# Mutating a nanobody against a Lysobacter TonB domain protein

The target is a TonB C-terminal domain-containing protein from Lysobacter.

Target sequence: MKTLLLCSTLLACNAAIAAPDFDARITAAKAAVATRPGFIYDTAMVPAIHHALVPCVPKGNDPARGGDFVLVADVDRSGRASNIDVRPASPLARCFARTFAALTLRPPPLVPGQARYPVVVEMLTKP

Starting nanobody, numbered sequentially rather than by an antibody scheme: EVQLVESGGGLVQPGGSLRLSCAASGSIYRIYSMAWYRQAPGKGRELVAGIGSRGSIYYADSVKGRFTISRDNAKNTLYLQMNSLRPEDTAVYYCAFVVRKRFTSPPKEYWGQGTLVTVSS

A model of the two together, with the target as the first chain:
Amino acid sequence: MKTLLLCSTLLACNAAIAAPDFDARITAAKAAVATRPGFIYDTAMVPAIHHALVPCVPKGNDPARGGDFVLVADVDRSGRASNIDVRPASPLARCFARTFAALTLRPPPLVPGQARYPVVVEMLTKP
Amino acid sequence: EVQLVESGGGLVQPGGSLRLSCAASGSIYRIYSMAWYRQAPGKGRELVAGIGSRGSIYYADSVKGRFTISRDNAKNTLYLQMNSLRPEDTAVYYCAFVVRKRFTSPPKEYWGQGTLVTVSS
């Protein structure tokens, strides 16, 4: 099978590489939150997200300077995040991606056969 | 301090409708999630409907198609439109928000005091 070649040739590659694109990952994560266990998990994750953001914000400063960004990630059974991507990749977003990657989250509500749970974090840096 | 106040409960006949409101007041930097719970006598508290931190909406199977959750961000108010009410919907309804009071504060969960909904003939 020459799947990799199809990806490389025209860069149709983004879809042919099997990794879902950024918007598709957002859609999957939103669908996960629309279930009872997913809603509970999303709500319970909020304090951990905040904890990861704090080191990325200068002391005494409002995070308004970074602008908004979106993070997508996959969380495994142990609560570790992988496949982390941010858009736009501002300095604040890149810092958060590192601190988020270092978190141990609660075990996500995986269904049988699912190895990784999709999450999305929408970060508003202004009130 | 953050306070949540529910309103709109009351007595209604089966098949009727009610609209619950939950208004948040106080120091609010950001609201992350909003939900309606209910508790019938002798039962545990049940999640009825919620709006997640990214706007995704959840409904319990028992209310899907009959209840509609919505919000007004300008007023920091959550709504529950309840149609086709049944006696088993009788409960005290509570709202719960996860709120960050200031950009330096951690998010916390806040609950209202509840509003009673009674569905009987």
């Amino acid at each position: 099978m020459k799947t990799l070649l199809l990806c490389s040739t025209l860069l149709a590659c983004n879809a042919a590489i099997a990794a879902p694109d950024f918007d598709a990952r957002i859609t999957a994560a939103k669908a996960a939150v629309a279930t009872r266990p997913g809603f509970i998990y999303d709500t319970a994750m909020v304090p951990a997200i905040h904890h990861a953001l704090v080191p990325c914000v200068p002391k005494g400063n409002d995070p308004a300077r970074g602008g908004d960004f979106v993070l997508v990630a996959d969380v495994d059974r142990s609560g570790r995040a992988s496949n982390i991507d941010v858009r736009p990749a501002s300095p604040l977003a890149r810092c958060f991606a590192r601190t988020f990657a270092a978190l141990t989250l609660r075990p996500p509500p995986l269904v049988p056969g699912q190895a990784r749970y999709p999450v999305v974090v929408e970060m508003l840096t202004k009130p | 301090e953050v306070q949540l106040v529910e309103s709109g409960g009351g007595l209604v006949q089966p098949g009727g409708s009610l609209r619950l409101s939950c208004a948040a007041s106080g120091s609010i930097y950001r609201i992350y999630s909003m939900a309606w719970y209910r508790q019938a006598p002798g039962k545990g508290r049940e999640l009825v409907a919620g709006i997640g931190s990214r706007g995704s909406i959840y409904y319990a199977d028992s209310v899907k198609g009959r209840f509609t959750i919505s919000r007004d961000n300008a007023k920091n108010t959550l709504y529950l439109q309840m149609n086709s009410l049944r006696p088993e919907d009788t409960a005290v309804y509570y709202c719960a928000f996860v709120v960050r009071k200031r950009f330096t504060s951690p998010p916390k969960e806040y609950w209202g005091q509840g509003t009673l909904v009674t569905v009987s003939s």

Every structure and outcome here comes from computation, not from an experiment.

## 1. Aspartate in place of Ser105

Ser105, in the nanobody's CDR3 loop, only grazes the target's His50. With aspartate there, predicted affinity is essentially unchanged, and the starting sequence remains the working design. Asp105 is just as peripheral, which probably leaves its charge little to act on.

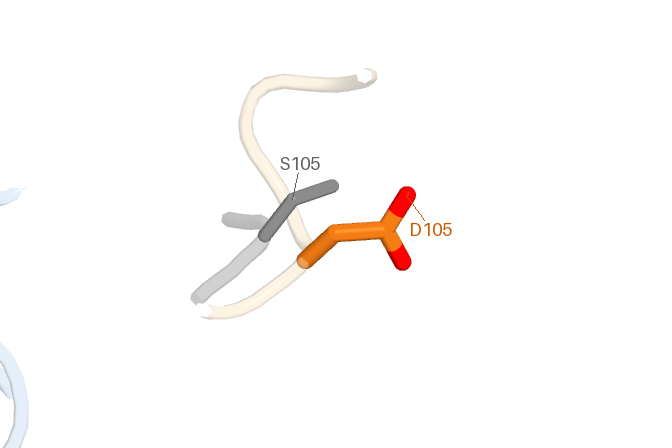
Aspartate (orange) in place of Ser105 (gray), with no target residue, blue in other close-ups, near enough to be drawn. In every panel, a dashed line is a polar contact in that particular model; the text goes by what most predictions agree on, which may be fewer bonds.

## 2. Phenylalanine in place of Tyr58

Tyr58 in CDR2 lies against the target's Ala34, Thr35, Arg36 and Phe39. Removing its hydroxyl has a neutral predicted effect, so tyrosine stays. Phe58 keeps the same neighbors, and the nanobody's Leu47 gains a backbone hydrogen bond to target Arg36. The ring seems to be the useful part.

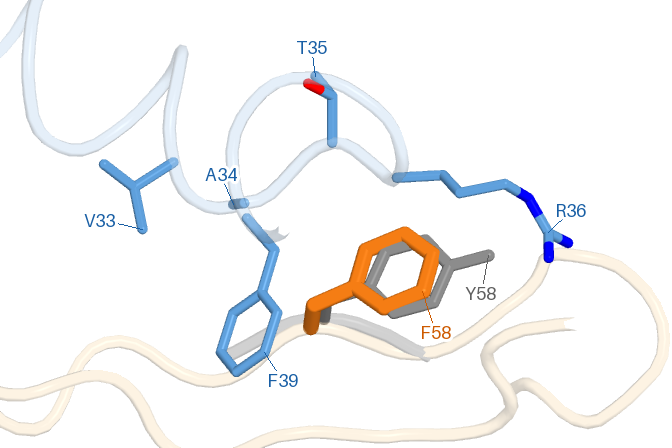
Phenylalanine in place of Tyr58, beside target Ala34, Thr35, Arg36 and Phe39.

## 3. Lysine in place of Tyr58, alanine in place of Phe103

This mutant removes two aromatic rings: that of Tyr58, on the patch around target Phe39, and that of CDR3's Phe103, which rests on target Asn61 and Asp62. The modelled interface deteriorates sharply, and both mutations are dropped.

The nanobody can no longer be placed reliably. Lost packing is a plausible cause, since neither flexible lysine nor small alanine reproduces a flat ring, but their effects cannot be separated.

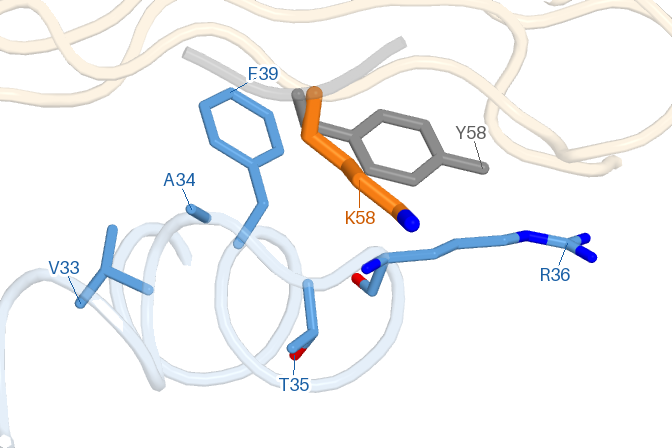
Lysine in place of Tyr58, with target residues Val33 to Arg36 and Phe39.

## 4. Valine in place of Ser53, leucine in place of Pro107

Ser53 in CDR2 hydrogen-bonds to the target's Asp42 through both backbone and side chain. Pro107 in CDR3 sits against target Val46, Pro47 and His50. The double mutant is a far poorer predicted binder and is set aside.

There is no trustworthy arrangement to inspect. Valine removes a hydroxyl and leucine removes proline's restraint on the backbone, so either or both could be responsible.

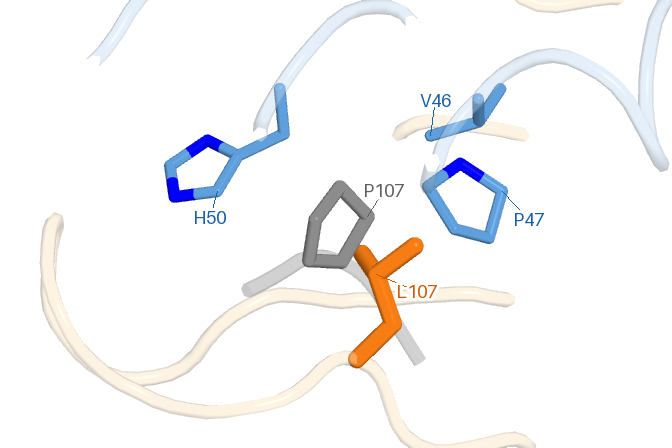
Leucine in place of Pro107, near target Val46, Pro47 and His50.

## 5. Phenylalanine in place of Val98

Val98 in CDR3 makes a nonpolar contact with Val46, on a target helix. Phenylalanine is predicted to destabilize the complex, so valine is retained. The mutant's binding geometry is uncertain, but a reasonable guess is that the ring is too large for the space against the helix.

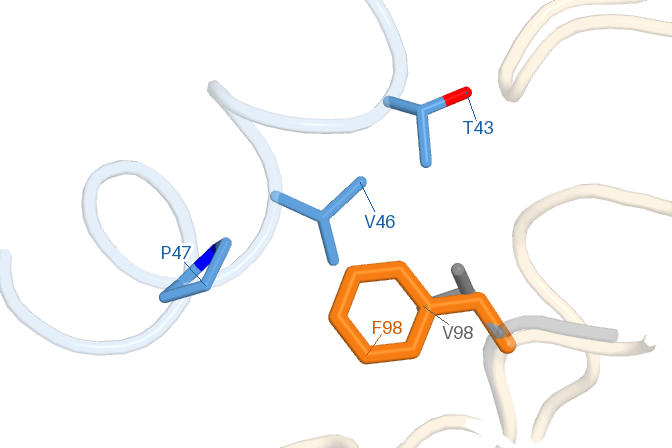
Phenylalanine in place of Val98, with target Thr43, Val46 and Pro47.

## 6. Leucine in place of Ser53, aspartate in place of Phe103

Ser53 bonds to target Asp42, while Phe103 leans on target Asn61 and Asp62. Replacing both leaves predicted affinity about level, and the working design stands.

Leu53 trades the Asp42 bonds for packing against target Leu124, and Asp103 finds no lasting partner. Elsewhere, the nanobody's Arg30 bonds to the backbone of target Lys126 and its Ser33 meets target Thr43, while Pro107 leaves target Pro47. Gains may be offsetting losses.

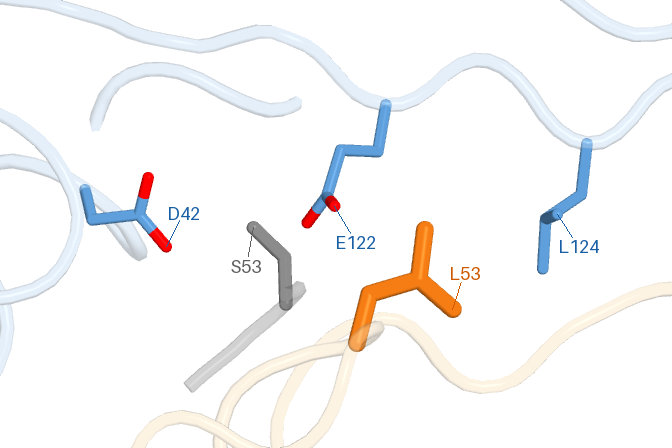
Leucine in place of Ser53, among target Asp42, Glu122 and Leu124.

## 7. Aspartate in place of Ser53, phenylalanine in place of Ser105

Two serines change here: Ser53, the partner of target Asp42, and Ser105, at the edge of target His50. The predicted effect is strongly negative, and neither mutation is kept.

No dependable model of the complex emerges. A carboxylate next to Asp42 would be expected to repel it, although crowding by the new ring at position 105 could also contribute.

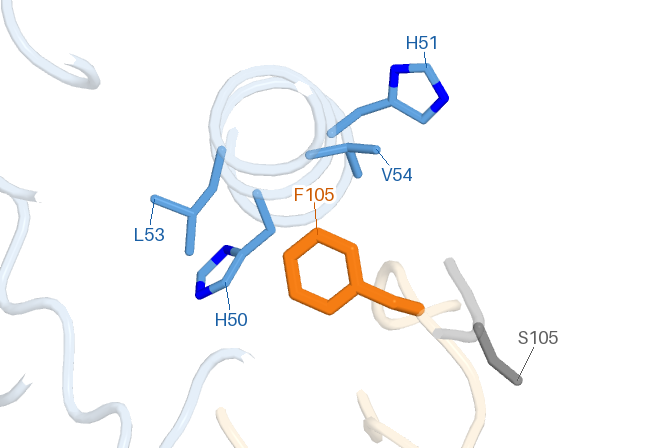
Phenylalanine in place of Ser105, near target His50, His51, Leu53 and Val54.

## 8. Threonine in place of Ser53, glutamine in place of Arg100

Ser53 offers its hydroxyl to target Asp42, and Arg100 in CDR3 lies against target His50. With both replaced, the modelled interface improves, and this mutant becomes the working design.

Thr53 preserves the hydrogen bonds to Asp42 and also packs against it, plausibly through its extra methyl group. Gln100 forms a hydrogen bond with His50, while Pro107 loses touch with target Pro47. Both new side chains appear to suit their partners, but neither can be credited alone.

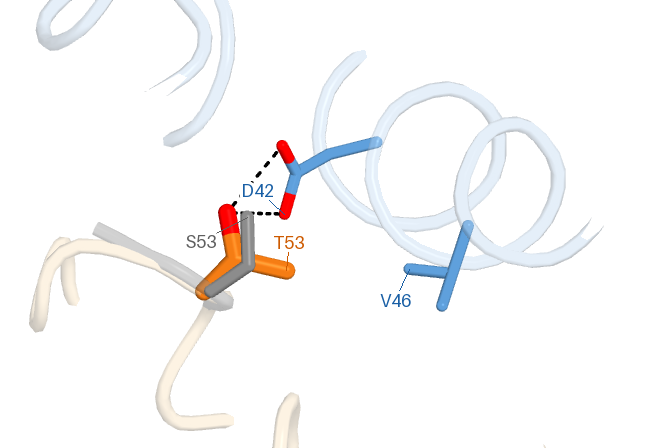
Threonine in place of Ser53, beside target Asp42 and Val46.

## 9. Tyrosine in place of Thr104

Thr104 in CDR3 makes only glancing contact with target His50. Predicted affinity increases with tyrosine, which is carried forward.

Tyr104 packs against the target's Val54 and Lys59 and hydrogen-bonds to the backbone of its Val57, Pro58 and Lys59. The likely benefit is reach: a large ring covers helix and loop surface that threonine is too short to use.

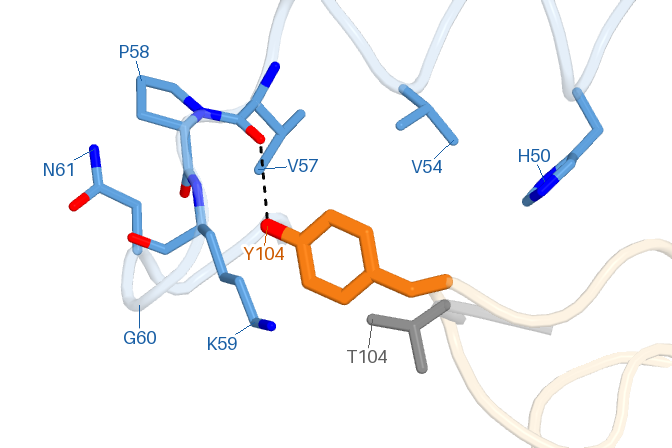
Tyrosine in place of Thr104, with target His50, Val54 and residues Val57 to Asn61.

## 10. Serine in place of Arg54

In the working design, CDR2's Arg54 rests on Val120 and Glu122 of a target strand. Its salt bridge to target Asp42, seen in the starting model, is already absent. The serine mutant is a far better predicted binder and takes over as the working design.

Ser54 still touches Glu122, and its backbone now hydrogen-bonds to target Lys30. A small, neutral residue may let CDR2 settle closer while removing a positive charge near that lysine. The modest change in contacts only partly explains so large a gain.

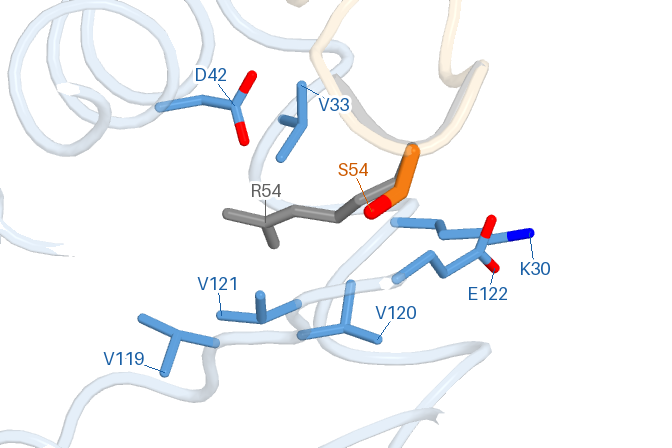
Serine in place of Arg54, with target Lys30, Asp42, Val120 and Glu122.

## 11. Threonine in place of Val98

Val98 touches target Val46, and threonine exchanges one of its methyl groups for a hydroxyl. The modelled interface holds steady, so valine stays. Thr98 makes the same contact. Together with the phenylalanine result, this suggests that compact shape matters more here than strictly nonpolar chemistry.

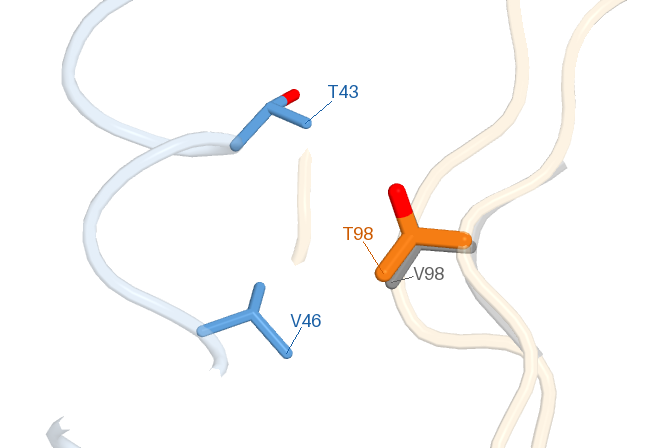
Threonine in place of Val98, next to target Thr43 and Val46.

## 12. Aspartate in place of Ser105, in a new background

Ser105 now hydrogen-bonds to target His50 through its backbone. Aspartate makes no appreciable difference to predicted affinity and is not adopted. Asp105 keeps the bond, as one might expect of an interaction that does not use the side chain.

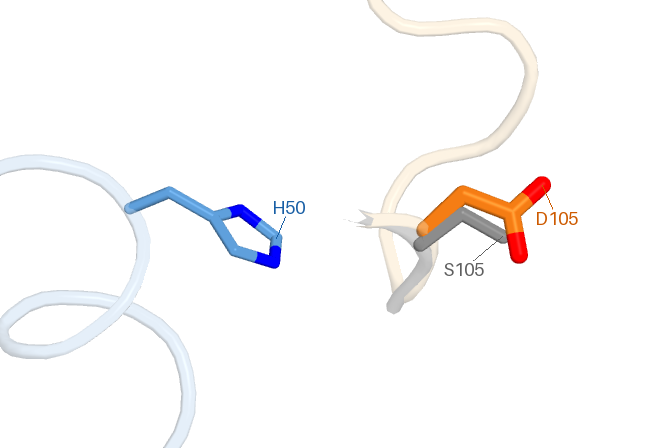
Aspartate in place of Ser105, beside target His50.

## 13. Arginine in place of Tyr29

Tyr29 in CDR1 brushes the target's Pro63 and Thr125. Arginine is predicted neither to stabilize nor to destabilize the complex, and the working design is unchanged. Arg29 bonds to the backbone of Thr125, but the nanobody's Ser105 loses its bond to target His50, so the changes may cancel.

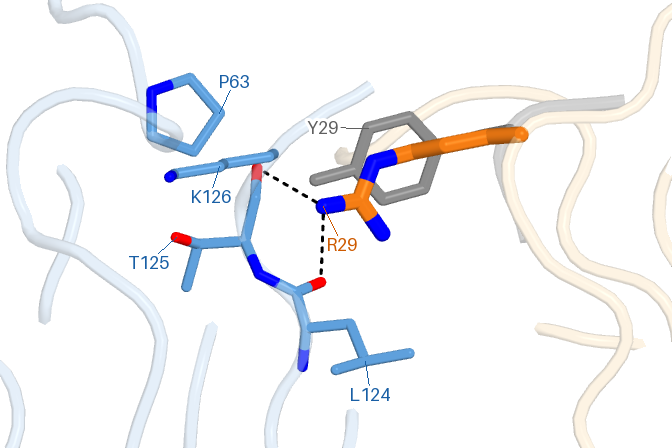
Arginine in place of Tyr29, near target Pro63, Leu124, Thr125 and Lys126.

## 14. Leucine in place of Pro107

Pro107, seated against target Val46 and His50, is now mutated on its own. Predicted affinity decreases, and proline is retained.

Leu107 touches the same residues, but its neighbors shift. The nanobody's Val98 loses contact with Val46, and the backbone bond to His50 passes from Ser105 to Phe103. Proline probably holds CDR3 in a shape that fits the helix. This mutation may therefore account for some of the loss in mutant 4.

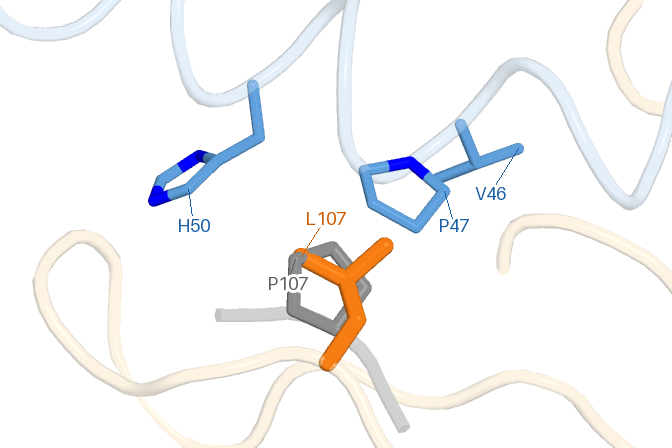
Leucine in place of Pro107, with target Val46, Pro47 and His50.

## 15. Asparagine in place of Gln100

Gln100 hydrogen-bonds to target His50, and asparagine carries the same amide on a shorter arm. The mutant is a comparable predicted binder, so glutamine stays.

Asn100 hardly reaches His50. However, the nanobody's Phe103 gains a backbone bond to that histidine, and its Ser33 packs against target Thr43. Either the glutamine's bond is worth little or these contacts compensate.

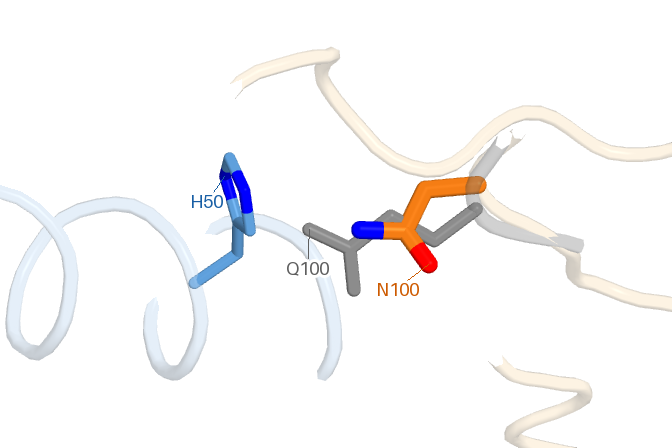
Asparagine in place of Gln100, near target His50.

## 16. Phenylalanine in place of Tyr104

Tyr104 lies against target Val54 and Lys59 and bonds to the target backbone from Val57 to Lys59. The predicted effect of removing its hydroxyl is negligible, and tyrosine remains. Phe104 loses the hydrogen bonds but keeps the packing, which suggests that the ring supplies most of the gain over threonine.

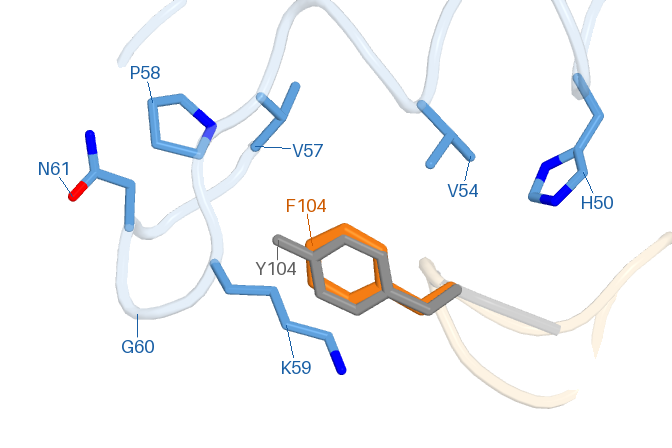
Phenylalanine in place of Tyr104, with target Val54, Val57, Pro58 and Lys59.

## The resulting design

The best design overall is mutant 10, a far better predicted binder than the starting nanobody, with a confidently modelled interface. It carries threonine in place of Ser53, serine in place of Arg54, glutamine in place of Arg100 and tyrosine in place of Thr104.

Final sequence: EVQLVESGGGLVQPGGSLRLSCAASGSIYRIYSMAWYRQAPGKGRELVAGIGTSGSIYYADSVKGRFTISRDNAKNTLYLQMNSLRPEDTAVYYCAFVVQKRFYSPPKEYWGQGTLVTVSS

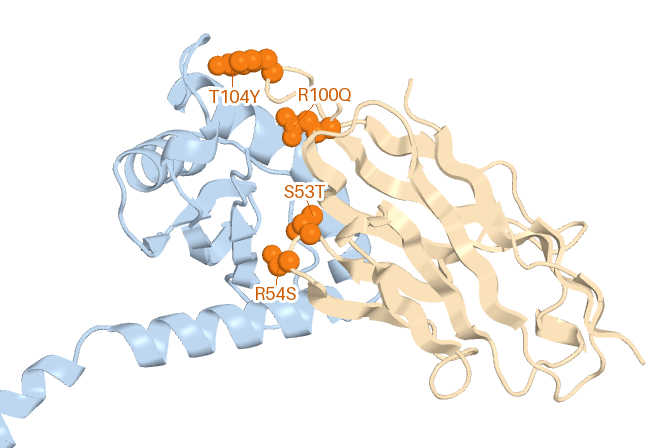
The final complex, with the target pale blue, the nanobody pale orange and the side chains that differ from the start as orange spheres.

## What this target wants from a binder

The predictions favor aromatic packing on separate patches of the target. The nanobody's position 58 covers target Ala34 to Arg36 and Phe39, and the nanobody's Ala35 and Leu47 also meet that phenylalanine. Position 104 reaches target Val54 and Lys59. Tyrosine and phenylalanine serve about equally at both 58 and 104. In the final model, the nanobody's Phe103 adds packing on target Leu53, Val57 and Pro63, though its contribution is never isolated.

In CDR2, the predictions favor small, neutral side chains: threonine at 53, facing target Asp42, and especially serine at 54, near target Lys30 and Glu122. The Asp42 bonds may be replaceable, since leucine at 53 is tolerated in one double mutant.

Against target Val46 and His50, the models prefer a compact valine or threonine at 98 and proline at 107, and they accept either glutamine or asparagine at 100. Position 105 contacts His50 through its backbone and takes serine or aspartate.

The predictions argue against phenylalanine at 98, leucine at 107 and arginine at 54. Three pairs are also best avoided, although the blame within each is unresolved: lysine at 58 with alanine at 103, valine at 53 with leucine at 107, and aspartate at 53 with phenylalanine at 105. Across these mutants, side-chain size and loop shape appear to matter more to predicted affinity than any single hydrogen bond.